# Reading an Antibody Interface on D-aminoacyl-tRNA Deacylase

## The surface and the starting binder

The binder covers a patch of the target built from two helices and the chain beside them. One helix presents D43, R47 and L50. The other runs from E104 through N107, D111 and R114 to S116, then gives way to a loop, S117 to V120, and a strand containing V121 and T123. V67 and R70 lie at the edge. The patch therefore mixes greasy spots with acidic and basic ones.

The target is D-aminoacyl-tRNA deacylase, an enzyme that removes D-amino acids mistakenly attached to tRNA. The binder is an antibody Fv, with heavy-chain residues marked H: and light-chain residues marked L:. Residues are numbered sequentially along each chain. All structures and binding effects described here are computed estimates, and none has been tested at the bench.

Target: MRAVVQRVSCASLTVEGHSGAQIGPGLTVLLAIAPGDGSRDIDWMVRKLLGLRIFEDDSGKMNASVVDIRGALLIVSQFTLYGDTSRGNRPGFSASAPYETAHEIYNQFVDRLRSSSPLVVQTGVFGRDMQVSLTNDGPVTMILDTP

Starting binder: VH: QVQLQESGAELVRPGASVKLSCKASGYSSDYFLINWVKQRPGQGLEWIGNISFWFPLGNYNQKFKDKATLTVDKSSNTAYIQLSSPTSEDSAVYYCTRYYEQNAYWGQGTTLTVSA VL: DIQLTQSPALMSASPGEKVTMTCSASSSVEQLYWYQQKPRSSPKPWIYLRHKRGSGVPARFSGSGSGTSYSLTISSMEAEDAATYYCQQGSSPEWTFGGGTKLELK

Here is the predicted structure of the unmutated complex.
């Protein structure tokens, strides 16, 4: 399971031209599901996202989590994080899970994230064309891969 | 196995503060919430709010913001709901519940009766 | 708050009849759940995430829908299915329950 995590002051999402999710300060998470991802990978990623200390504390050091700042999370399915261009400019996506498997694991991930903290969790719509707008606050961007 | 054990039935007089408990046992992840739900006799389910054992955060239904106070004791794995200034409108069954791995676990419910 | 409206509030069915009840949301939800509750019992998880049956839930039960419109269907009514059914949304930090549909055996 792979995530690109951005610290944001705000983010919003539209789905095929219709208004969707919006968050203030928090994390925008682009998430890709790999073949064989399961409950262990979900738990690791949820724990990592909630505990990741990339927000500034009172001394200006990155020592606070999204929970510490009472932030929000925007979760967006993004299978293209497994895009492979090692053999040319047209990406291959064989490292990403098939659509139905990815959809199922994505839904389990969102459910687990929502049941793991009282924070606002907003999402896009899996498999749809989406437009994501964000203000990366920093900038701060992290790439997370489950072991 | 995950279990939620609620305190026994309570009979209180109007205005006497009351505190109900919900003890969580069994395996669990480090991060989870206890949700509280009210059901008056013959009525539907009302969500009161939730509280985390690991974060000093919770959410309240606006209707219950001035009625209910949710707290936790991590050392005993017990969640509490305190009802201020109870009236007959507060006579109900109070459930605690949590989700884990696509399952909902519910306590048996605590019946609160506020005598007229 | 996301409001959930269940219809009908009360219905009856004979054994073998197909039963369908609805849950309408005031805005789009993706985390929708169904509960079965019998008298003097706590609510039982019945349908998860719009369509997945809970543990021990008979195959005659199915959930469907998306966005703002959801349904619970019993393909063939049985006497034990007489209960009150609630929908619940978990797509916001505030949970909301529908008002319930009471299903009686005719």
């Amino acid at each position: 399971m792979r995530a690109v995590v951005q610290r944001v002051s705000c983010a919003s999402l539209t789905v095929e031209g219709h208004s969707g999710a919006q968050i203030g300060p928090g994390l925008t998470v682009l998430l890709a599901i790999a073949p064989g991802d399961g409950s262990r990978d979900i738990d690791w990623m949820v724990r990592k996202l909630l505990g990741l200390r990339i927000f500034e504390d009172d001394s200006g050091k990155m020592n606070a989590s999204v929970v510490d700042i009472r932030g929000a999370l925007l979760i967006v399915s993004q299978f293209t994080l497994y895009g492979d261009t090692s053999r040319g400019n047209r990406p291959g996506f064989s490292a990403s899970a098939p659509y139905e498997t990815a959809h199922e694991i994505y839904n389990q991930f969102v459910d687990r994230l929502r049941s793991s903290s009282p924070l606002v969790v907003q999402t896009g719509v899996f498999g749809r064309d989406m437009q994501v707008s964000l203000t990366n606050d920093g900038p701060v961007t992290m790439i997370l891969d489950t072991p | 196995q995950v279990q939620l054990q609620e305190s026994g039935a309570e009979l209180v007089r109007p205005g006497a503060s009351v505190k109900l408990s919900c003890k969580a046992s069994g395996y669990s992840s480090d991060y989870f919430l206890i949700n509280w739900v009210k059901q008056r006799p013959g009525q539907g389910l009302e969500w009161i709010g939730n509280i985390s054992f690991w974060f000093p955060l919770g959410n309240y239904n606006q209707k219950f913001k001035d009625k209910a106070t949710l707290t936790v004791d991590k050392s005993s794995n017990t969640a509490y709901i305190q009802l201020s200034s109870p009236t007959s409108e507060d006579s109900a069954v109070y459930y605690c519940t949590r989700y884990y791995e696509q399952n909902a676990y519910w306590g048996q419910g605590t019946t609160l009766t506020v005598s007229a | 708050d996301i409001q959930l409206t269940q219809s009908p509030a009360l219905m009856s069915a004979s054994p073998g009849e197909k039963v369908t009840m609805t849950c309408s949301a005031s805005s789009s939800v993706e985390q929708l759940y169904w509960y079965q509750q019998k008298p003097r019992s706590s609510p039982k998880p019945w349908i998860y995430l719009r369509h997945k049956r809970g543990s021990g839930v008979p195959a005659r039960f199915s959930g469907s829908g998306s966005g703002t419109s959801y349904s619970l269907t019993i393909s063939s009514m049985e006497a034990e299915d007489a209960a009150t059914y609630y929908c619940q949304q978990g797509s916001s930090p505030e949970w909301t329950f529908g008002g319930g549909t009471k299903l009686e055996l005719k």

In the starting model, the heavy chain lies over R47, L50, V67 and the S117–P118 loop, while the light chain reaches E104, D111, R114 and V120. This binder is the first reference. Each mutant is compared with the reference of the moment and replaces it only if predicted to be better.

## 1. H:Y31N with L:E30I

H:Y31, in CDR-H1, lies against the target's R47, L50 and S116. L:E30, in CDR-L1, makes only slight contact with T123 and G124. The mutant changes the first to asparagine and the second to isoleucine.

The pair is predicted to be very harmful, so the reference stands. The model gives no reliable placement for either new side chain. Asparagine is much smaller than tyrosine and probably covers less of the helix, but the two effects cannot be separated.

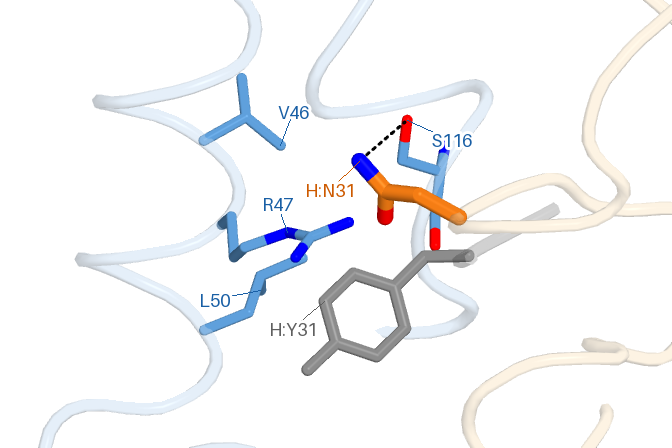
H:Y31N beside the target's V46, R47, L50 and S116, with the old side chain in gray, the new one in orange and the target's residues in blue. Here and below, any dashes link polar atoms that lie close in one sampled model; a bond that most other predictions lack is treated as absent in the text.

## 2. H:L33T with H:Y99F

H:L33 is a CDR-H1 side chain resting on the target's S117 and P118. H:Y99, in CDR-H3, just grazes S115. Here leucine becomes threonine, and tyrosine loses its hydroxyl to become phenylalanine.

This mutant, too, is predicted to be very harmful and is set aside. Its interface cannot be modeled with confidence. Threonine is smaller and more polar than leucine, which may weaken the contact with P118; the share owed to H:Y99F is unknown.

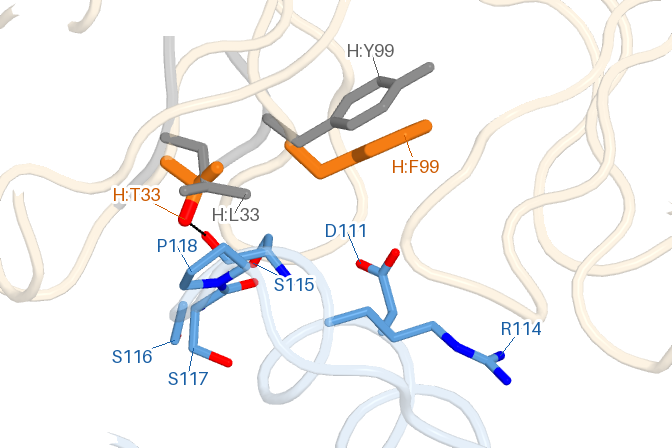
H:L33T and H:Y99F near the target's D111, R114, S115, S116, S117 and P118.

## 3. L:P93R

L:P93, in CDR-L3, sits against the target's V120. The substitution exchanges a compact, nonpolar residue for a long, positively charged one.

It is predicted to be very harmful, and the reference is unchanged. No dependable position emerges for the arginine. A likely reason is that a bulky charge suits the nonpolar V120 poorly.

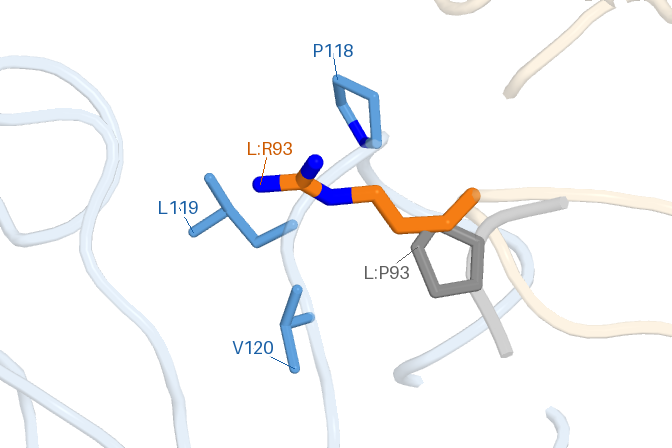
L:P93R near the target's P118, L119 and V120.

## 4. H:F55N with L:Y33V

H:F55, in CDR-H2, covers the target's V67 and S117. L:Y33, in CDR-L1, hydrogen-bonds to D111. The mutant puts asparagine at the first position and valine at the second.

The combination is predicted to be harmful, and the reference remains. H:N55 still touches V67 but no longer S117, while L:V33 has no steady contact. H:W54 gains contacts with L50, G51 and V67, evidently without making up the deficit. Valine's side chain cannot hydrogen-bond to D111, a plausible cost, though the pair does not show which substitution matters more.

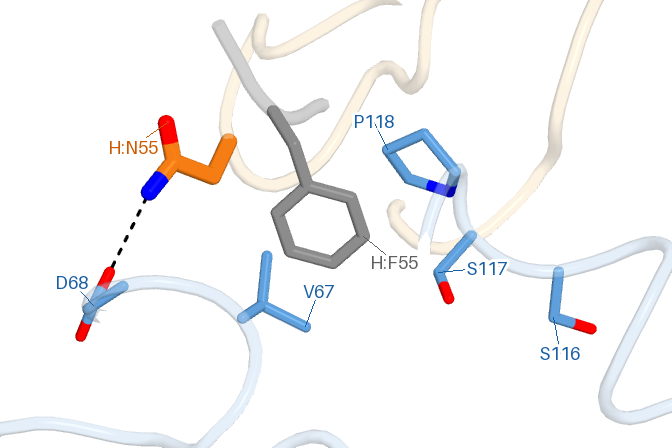
H:F55N near the target's V67, D68, S116, S117 and P118.

## 5. L:Y33E

This mutant returns to L:Y33 alone, the tyrosine that hydrogen-bonds to the target's D111. Glutamate takes its place.

The substitution is predicted to be very harmful, so tyrosine stays. The model finds no trustworthy arrangement for the mutant. Glutamate would bring a negative charge toward the negatively charged D111, and repulsion is the likely problem.

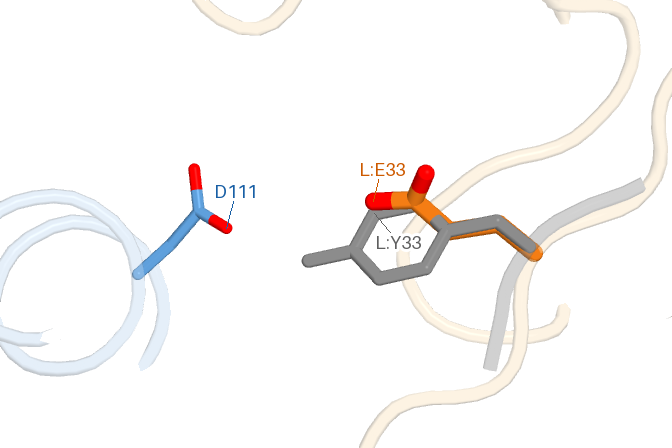
L:Y33E laid onto the earlier design's pose, with the target's D111.

## 6. H:F32Y with H:N59E

H:F32, in CDR-H1, brushes the target's S115 and S116. H:N59, in CDR-H2, uses its side chain to hydrogen-bond to the backbone of P118. The mutant adds a hydroxyl at the first position and replaces asparagine with glutamate at the second.

Together the substitutions are predicted to be very harmful; neither is kept. Neither new side chain can be placed reliably. The glutamate may disturb the hydrogen bond to P118 by adding size and charge, but H:F32Y could also contribute.

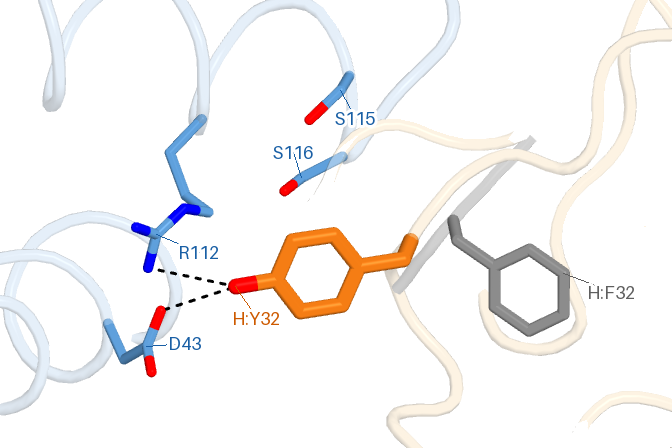
H:F32Y near the target's D43, R112, S115 and S116.

## 7. L:Q31K

L:Q31, in CDR-L1, lies against the target's R114. The substitution replaces its neutral side chain with a positively charged lysine.

The mutant is predicted to be very harmful, and glutamine is retained. With no reliable pose, its contacts cannot be read. Placing a positive charge near R114 is one possible cost, but this model cannot confirm it.

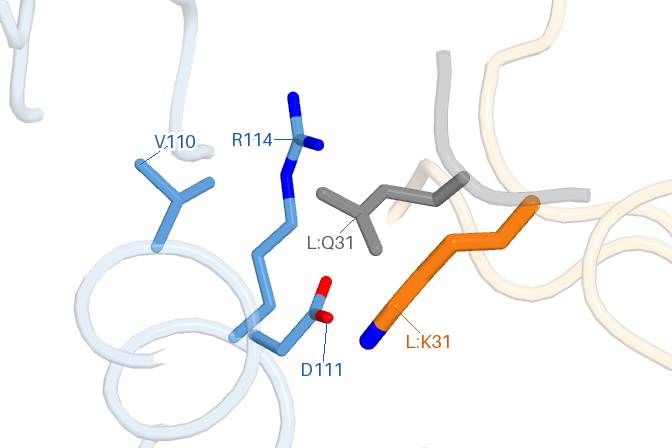
L:Q31K near the target's V110, D111 and R114.

## 8. H:Y31H

H:Y31 is examined again, this time by itself. The tyrosine touches the target's R47, L50 and S116, and histidine replaces it.

This is predicted to be very harmful, and the reference keeps its tyrosine. The histidine has no confident placement. It is aromatic, but smaller and more polar than tyrosine, so it may fill this contact less well. Asparagine shares those two shortcomings.

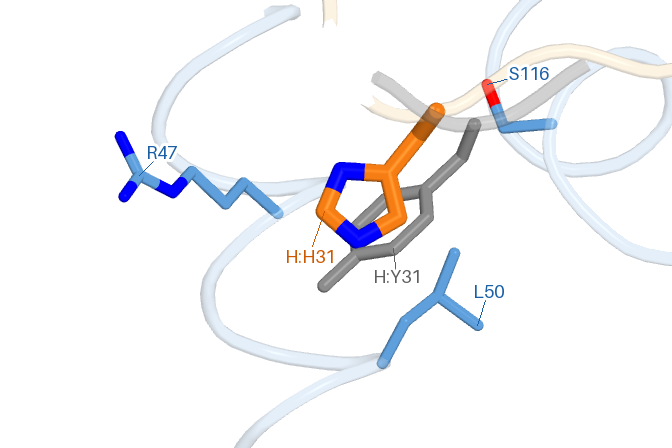
H:Y31H near the target's R47, L50 and S116.

## 9. L:Q31R

The glutamine at L:31, which packs against the target's R114, now becomes arginine, another positively charged residue.

The substitution is predicted to be harmless, making no real difference, and is not carried forward. L:R31 forms a salt bridge with D111 while sitting close to the like-charged R114. H:N59 gains a hydrogen bond to R70, but L:Y33 loses its own to D111. The salt bridge may offset the repulsion. Positive charge alone therefore cannot account for the lysine result, and the contacts do not explain why the two differ.

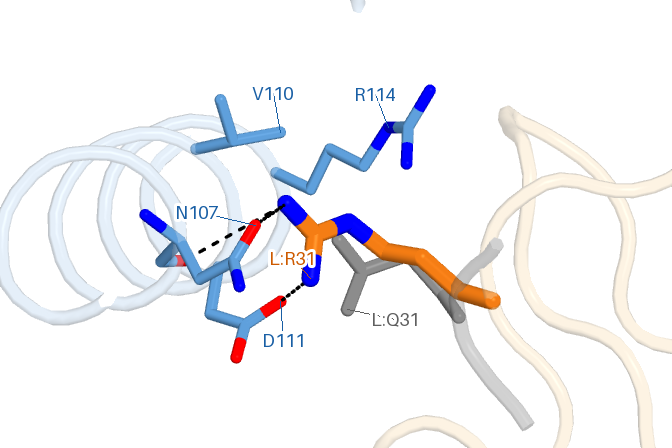
L:Q31R near the target's N107, V110, D111 and R114.

## 10. H:L57F

H:L57, in CDR-H2, packs against the target's V67, R70 and P118. Phenylalanine replaces leucine, exchanging one nonpolar side chain for a larger, aromatic one.

The substitution is predicted to be very helpful, and H:F57 enters the reference. It keeps all three contacts and adds L119. H:S52 and H:F55 also come to rest on P118, while H:Q102 loses Q108 and L:Q31 loses R114. The larger ring probably covers more of this nonpolar patch.

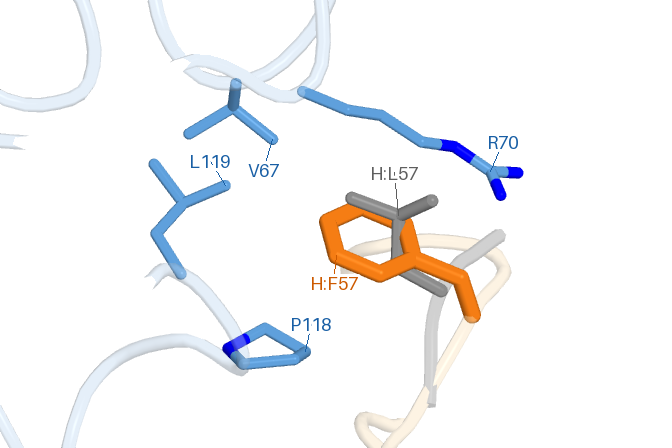
H:L57F near the target's V67, R70, P118 and L119.

## 11. L:L49M

With H:F57 in place, attention moves to L:L49, a CDR-L2 residue touching the target's D111. Methionine replaces it.

The swap is predicted to be harmless, with no meaningful gain, so leucine stays. L:M49 contacts N107 instead of D111. L:S92 gains contacts with R114, L119 and V121, but H:Y100 leaves R112 and the backbone of L:S91 loses its hydrogen bond to R114. Leucine and methionine are both nonpolar and similar in size, which may explain the small effect.

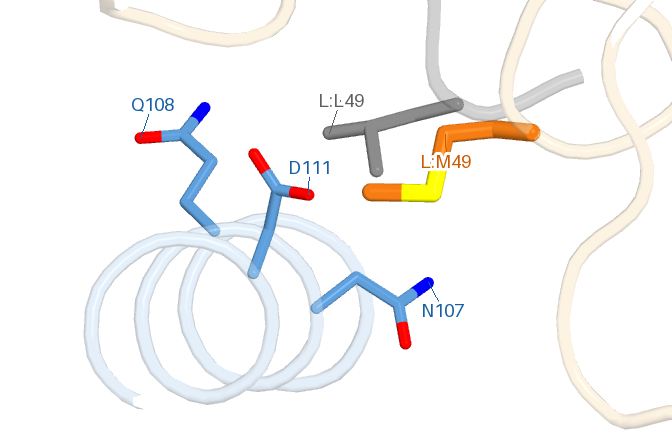
L:L49M near the target's N107, Q108 and D111.

## 12. H:G58L

H:G58 lies between H:F57 and H:N59 in CDR-H2 and only lightly meets the target's P118. The mutant gives this glycine position a leucine side chain.

It is predicted to be very harmful, and glycine is kept. The model cannot settle on a pose. The added bulk probably has too little room beside P118.

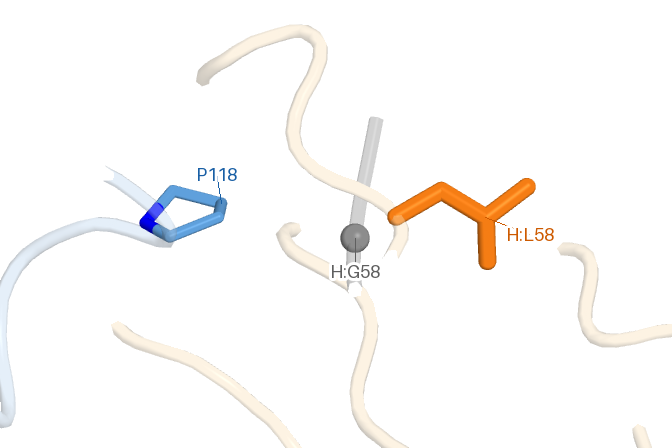
H:G58L laid onto the earlier design's pose, with the target's P118.

## 13. L:E30D

L:E30, in CDR-L1, has only a faint contact with the target's V125 in the current reference. Aspartate keeps the negative charge on a shorter side chain.

The substitution is predicted to be helpful, and L:D30 joins H:F57 in the reference. It forms a salt bridge with R114 and a hydrogen bond to T123. L:Q31 regains its contact with R114, while H:F55 leaves P118 and H:Y100 leaves R112. The new pairing of opposite charges is the likely benefit.

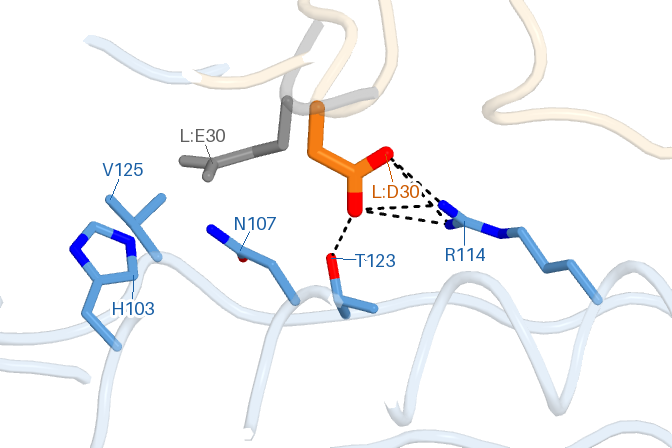
L:E30D near the target's H103, N107, R114, T123 and V125.

## 14. L:Q31Y with L:G90N

L:Q31 now both packs against and hydrogen-bonds to the target's R114. L:G90, in CDR-L3, barely meets the same arginine. The mutant installs tyrosine at the first position and asparagine at the second.

The pair is predicted to be helpful, and both substitutions are carried forward. L:Y31 hydrogen-bonds to N107 and packs on N107 and V110; L:N90 makes only slight contact with D111 and R114. H:Y99 gains a hydrogen bond to D111, and H:Y100 reaches R112. In exchange, L:D30 loses its hydrogen bond to T123 and L:S91 its backbone bond to R114. Tyrosine's larger aromatic surface may help, but the benefit cannot be divided between the two substitutions.

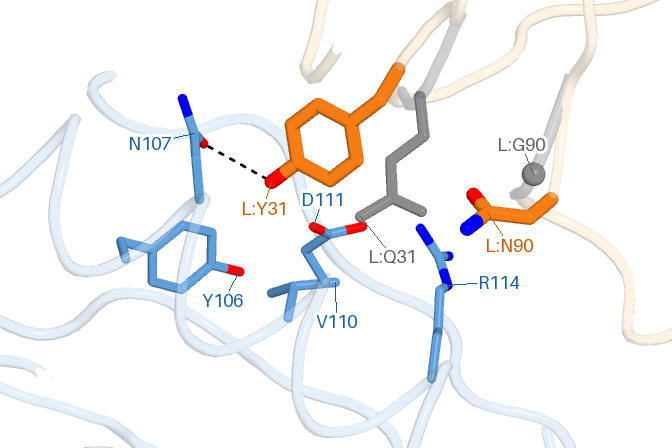
L:Q31Y and L:G90N near the target's Y106, N107, V110, D111 and R114.

## 15. H:F32G with H:F55V

H:F32 lightly touches the target's S115, and H:F55 packs on V67, S117 and P118. Glycine replaces the first phenylalanine and valine the second.

The mutant is predicted to be harmful, leaving the reference as it was. H:G32 still grazes S115, whereas H:V55 keeps V67 and P118 but loses S117. Contacts from H:S29 to R47, H:Y31 to L50 and H:S52 to P118 also disappear, though H:Q102 gains Q108. Valine's smaller side chain may cover less surface, but the contribution of H:F32G is not isolated.

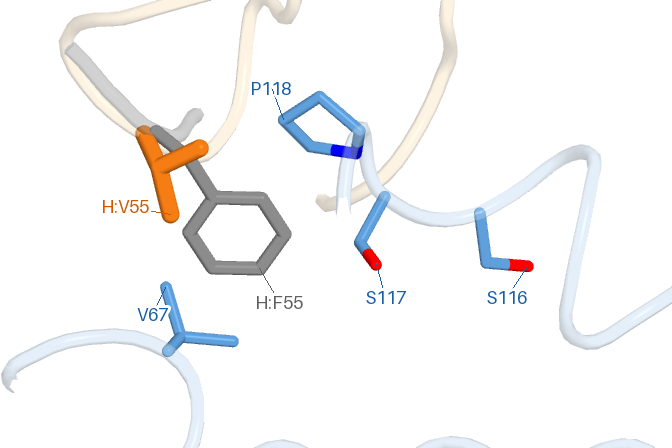
H:F55V near the target's V67, S116, S117 and P118.

## 16. H:L33E

H:L33 packs on the target's S115, S117 and P118. The substitution replaces this nonpolar CDR-H1 side chain with negatively charged glutamate.

It is predicted to be very harmful, and leucine remains. H:E33 only skims R114, S115, S117 and P118. H:F57 loses V67, and the backbone of H:S29 loses its hydrogen bond to R47. A charged side chain is probably a poor substitute for leucine's nonpolar packing.

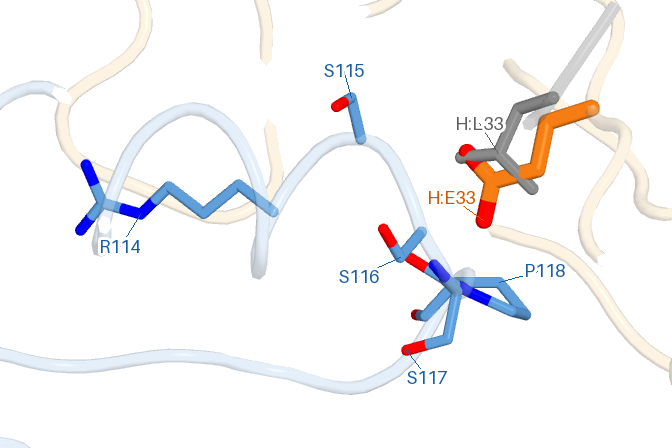
H:L33E near the target's R114, S115, S116, S117 and P118.

## The best design

The overall best is the reference established with L:Q31Y and L:G90N. It carries H:L57F, L:E30D, L:Q31Y and L:G90N, and is predicted to bind far better than the starting binder.

Best binder: VH: QVQLQESGAELVRPGASVKLSCKASGYSSDYFLINWVKQRPGQGLEWIGNISFWFPFGNYNQKFKDKATLTVDKSSNTAYIQLSSPTSEDSAVYYCTRYYEQNAYWGQGTTLTVSA VL: DIQLTQSPALMSASPGEKVTMTCSASSSVDYLYWYQQKPRSSPKPWIYLRHKRGSGVPARFSGSGSGTSYSLTISSMEAEDAATYYCQQNSSPEWTFGGGTKLELK

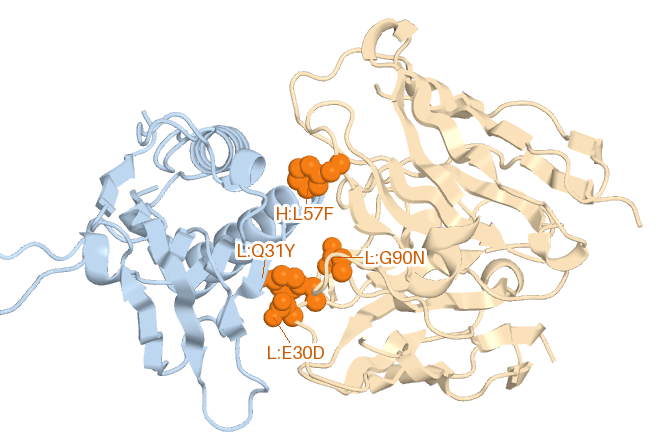
The whole complex, with the target in pale blue, the binder in pale orange and the side chains that differ from the start as orange spheres.

## What this target wants from a binder

The predictions favor a broad, nonpolar heavy-chain surface over V67 and the S117–L119 loop. Phenylalanine at H:57 has the clearest support. Leucine at H:33 is better than glutamate, and probably better than threonine, although threonine was tried only alongside another change. Phenylalanine at H:55 also appears valuable, but both of its replacements came with second substitutions. H:G58 should stay small, at least to the extent of avoiding leucine.

Over R47, L50 and S116, the predictions favor tyrosine at H:31. Histidine fails there alone, and asparagine fails in a pair.

The light chain should match the target's charges and polar groups. Aspartate at L:30 suits R114, while tyrosine at L:33 suits D111 and glutamate there should be avoided. At L:31, tyrosine is promising in combination with L:G90N; arginine is tolerated in the starting binder, but lysine is not. L:49 accepts either leucine or methionine. At L:93, compact proline is preferred to arginine beside V120.

H:N59 and L:K52 make plausible polar anchors, to P118's backbone and E104 respectively. The first was changed only in a pair and the second never, so their importance remains open.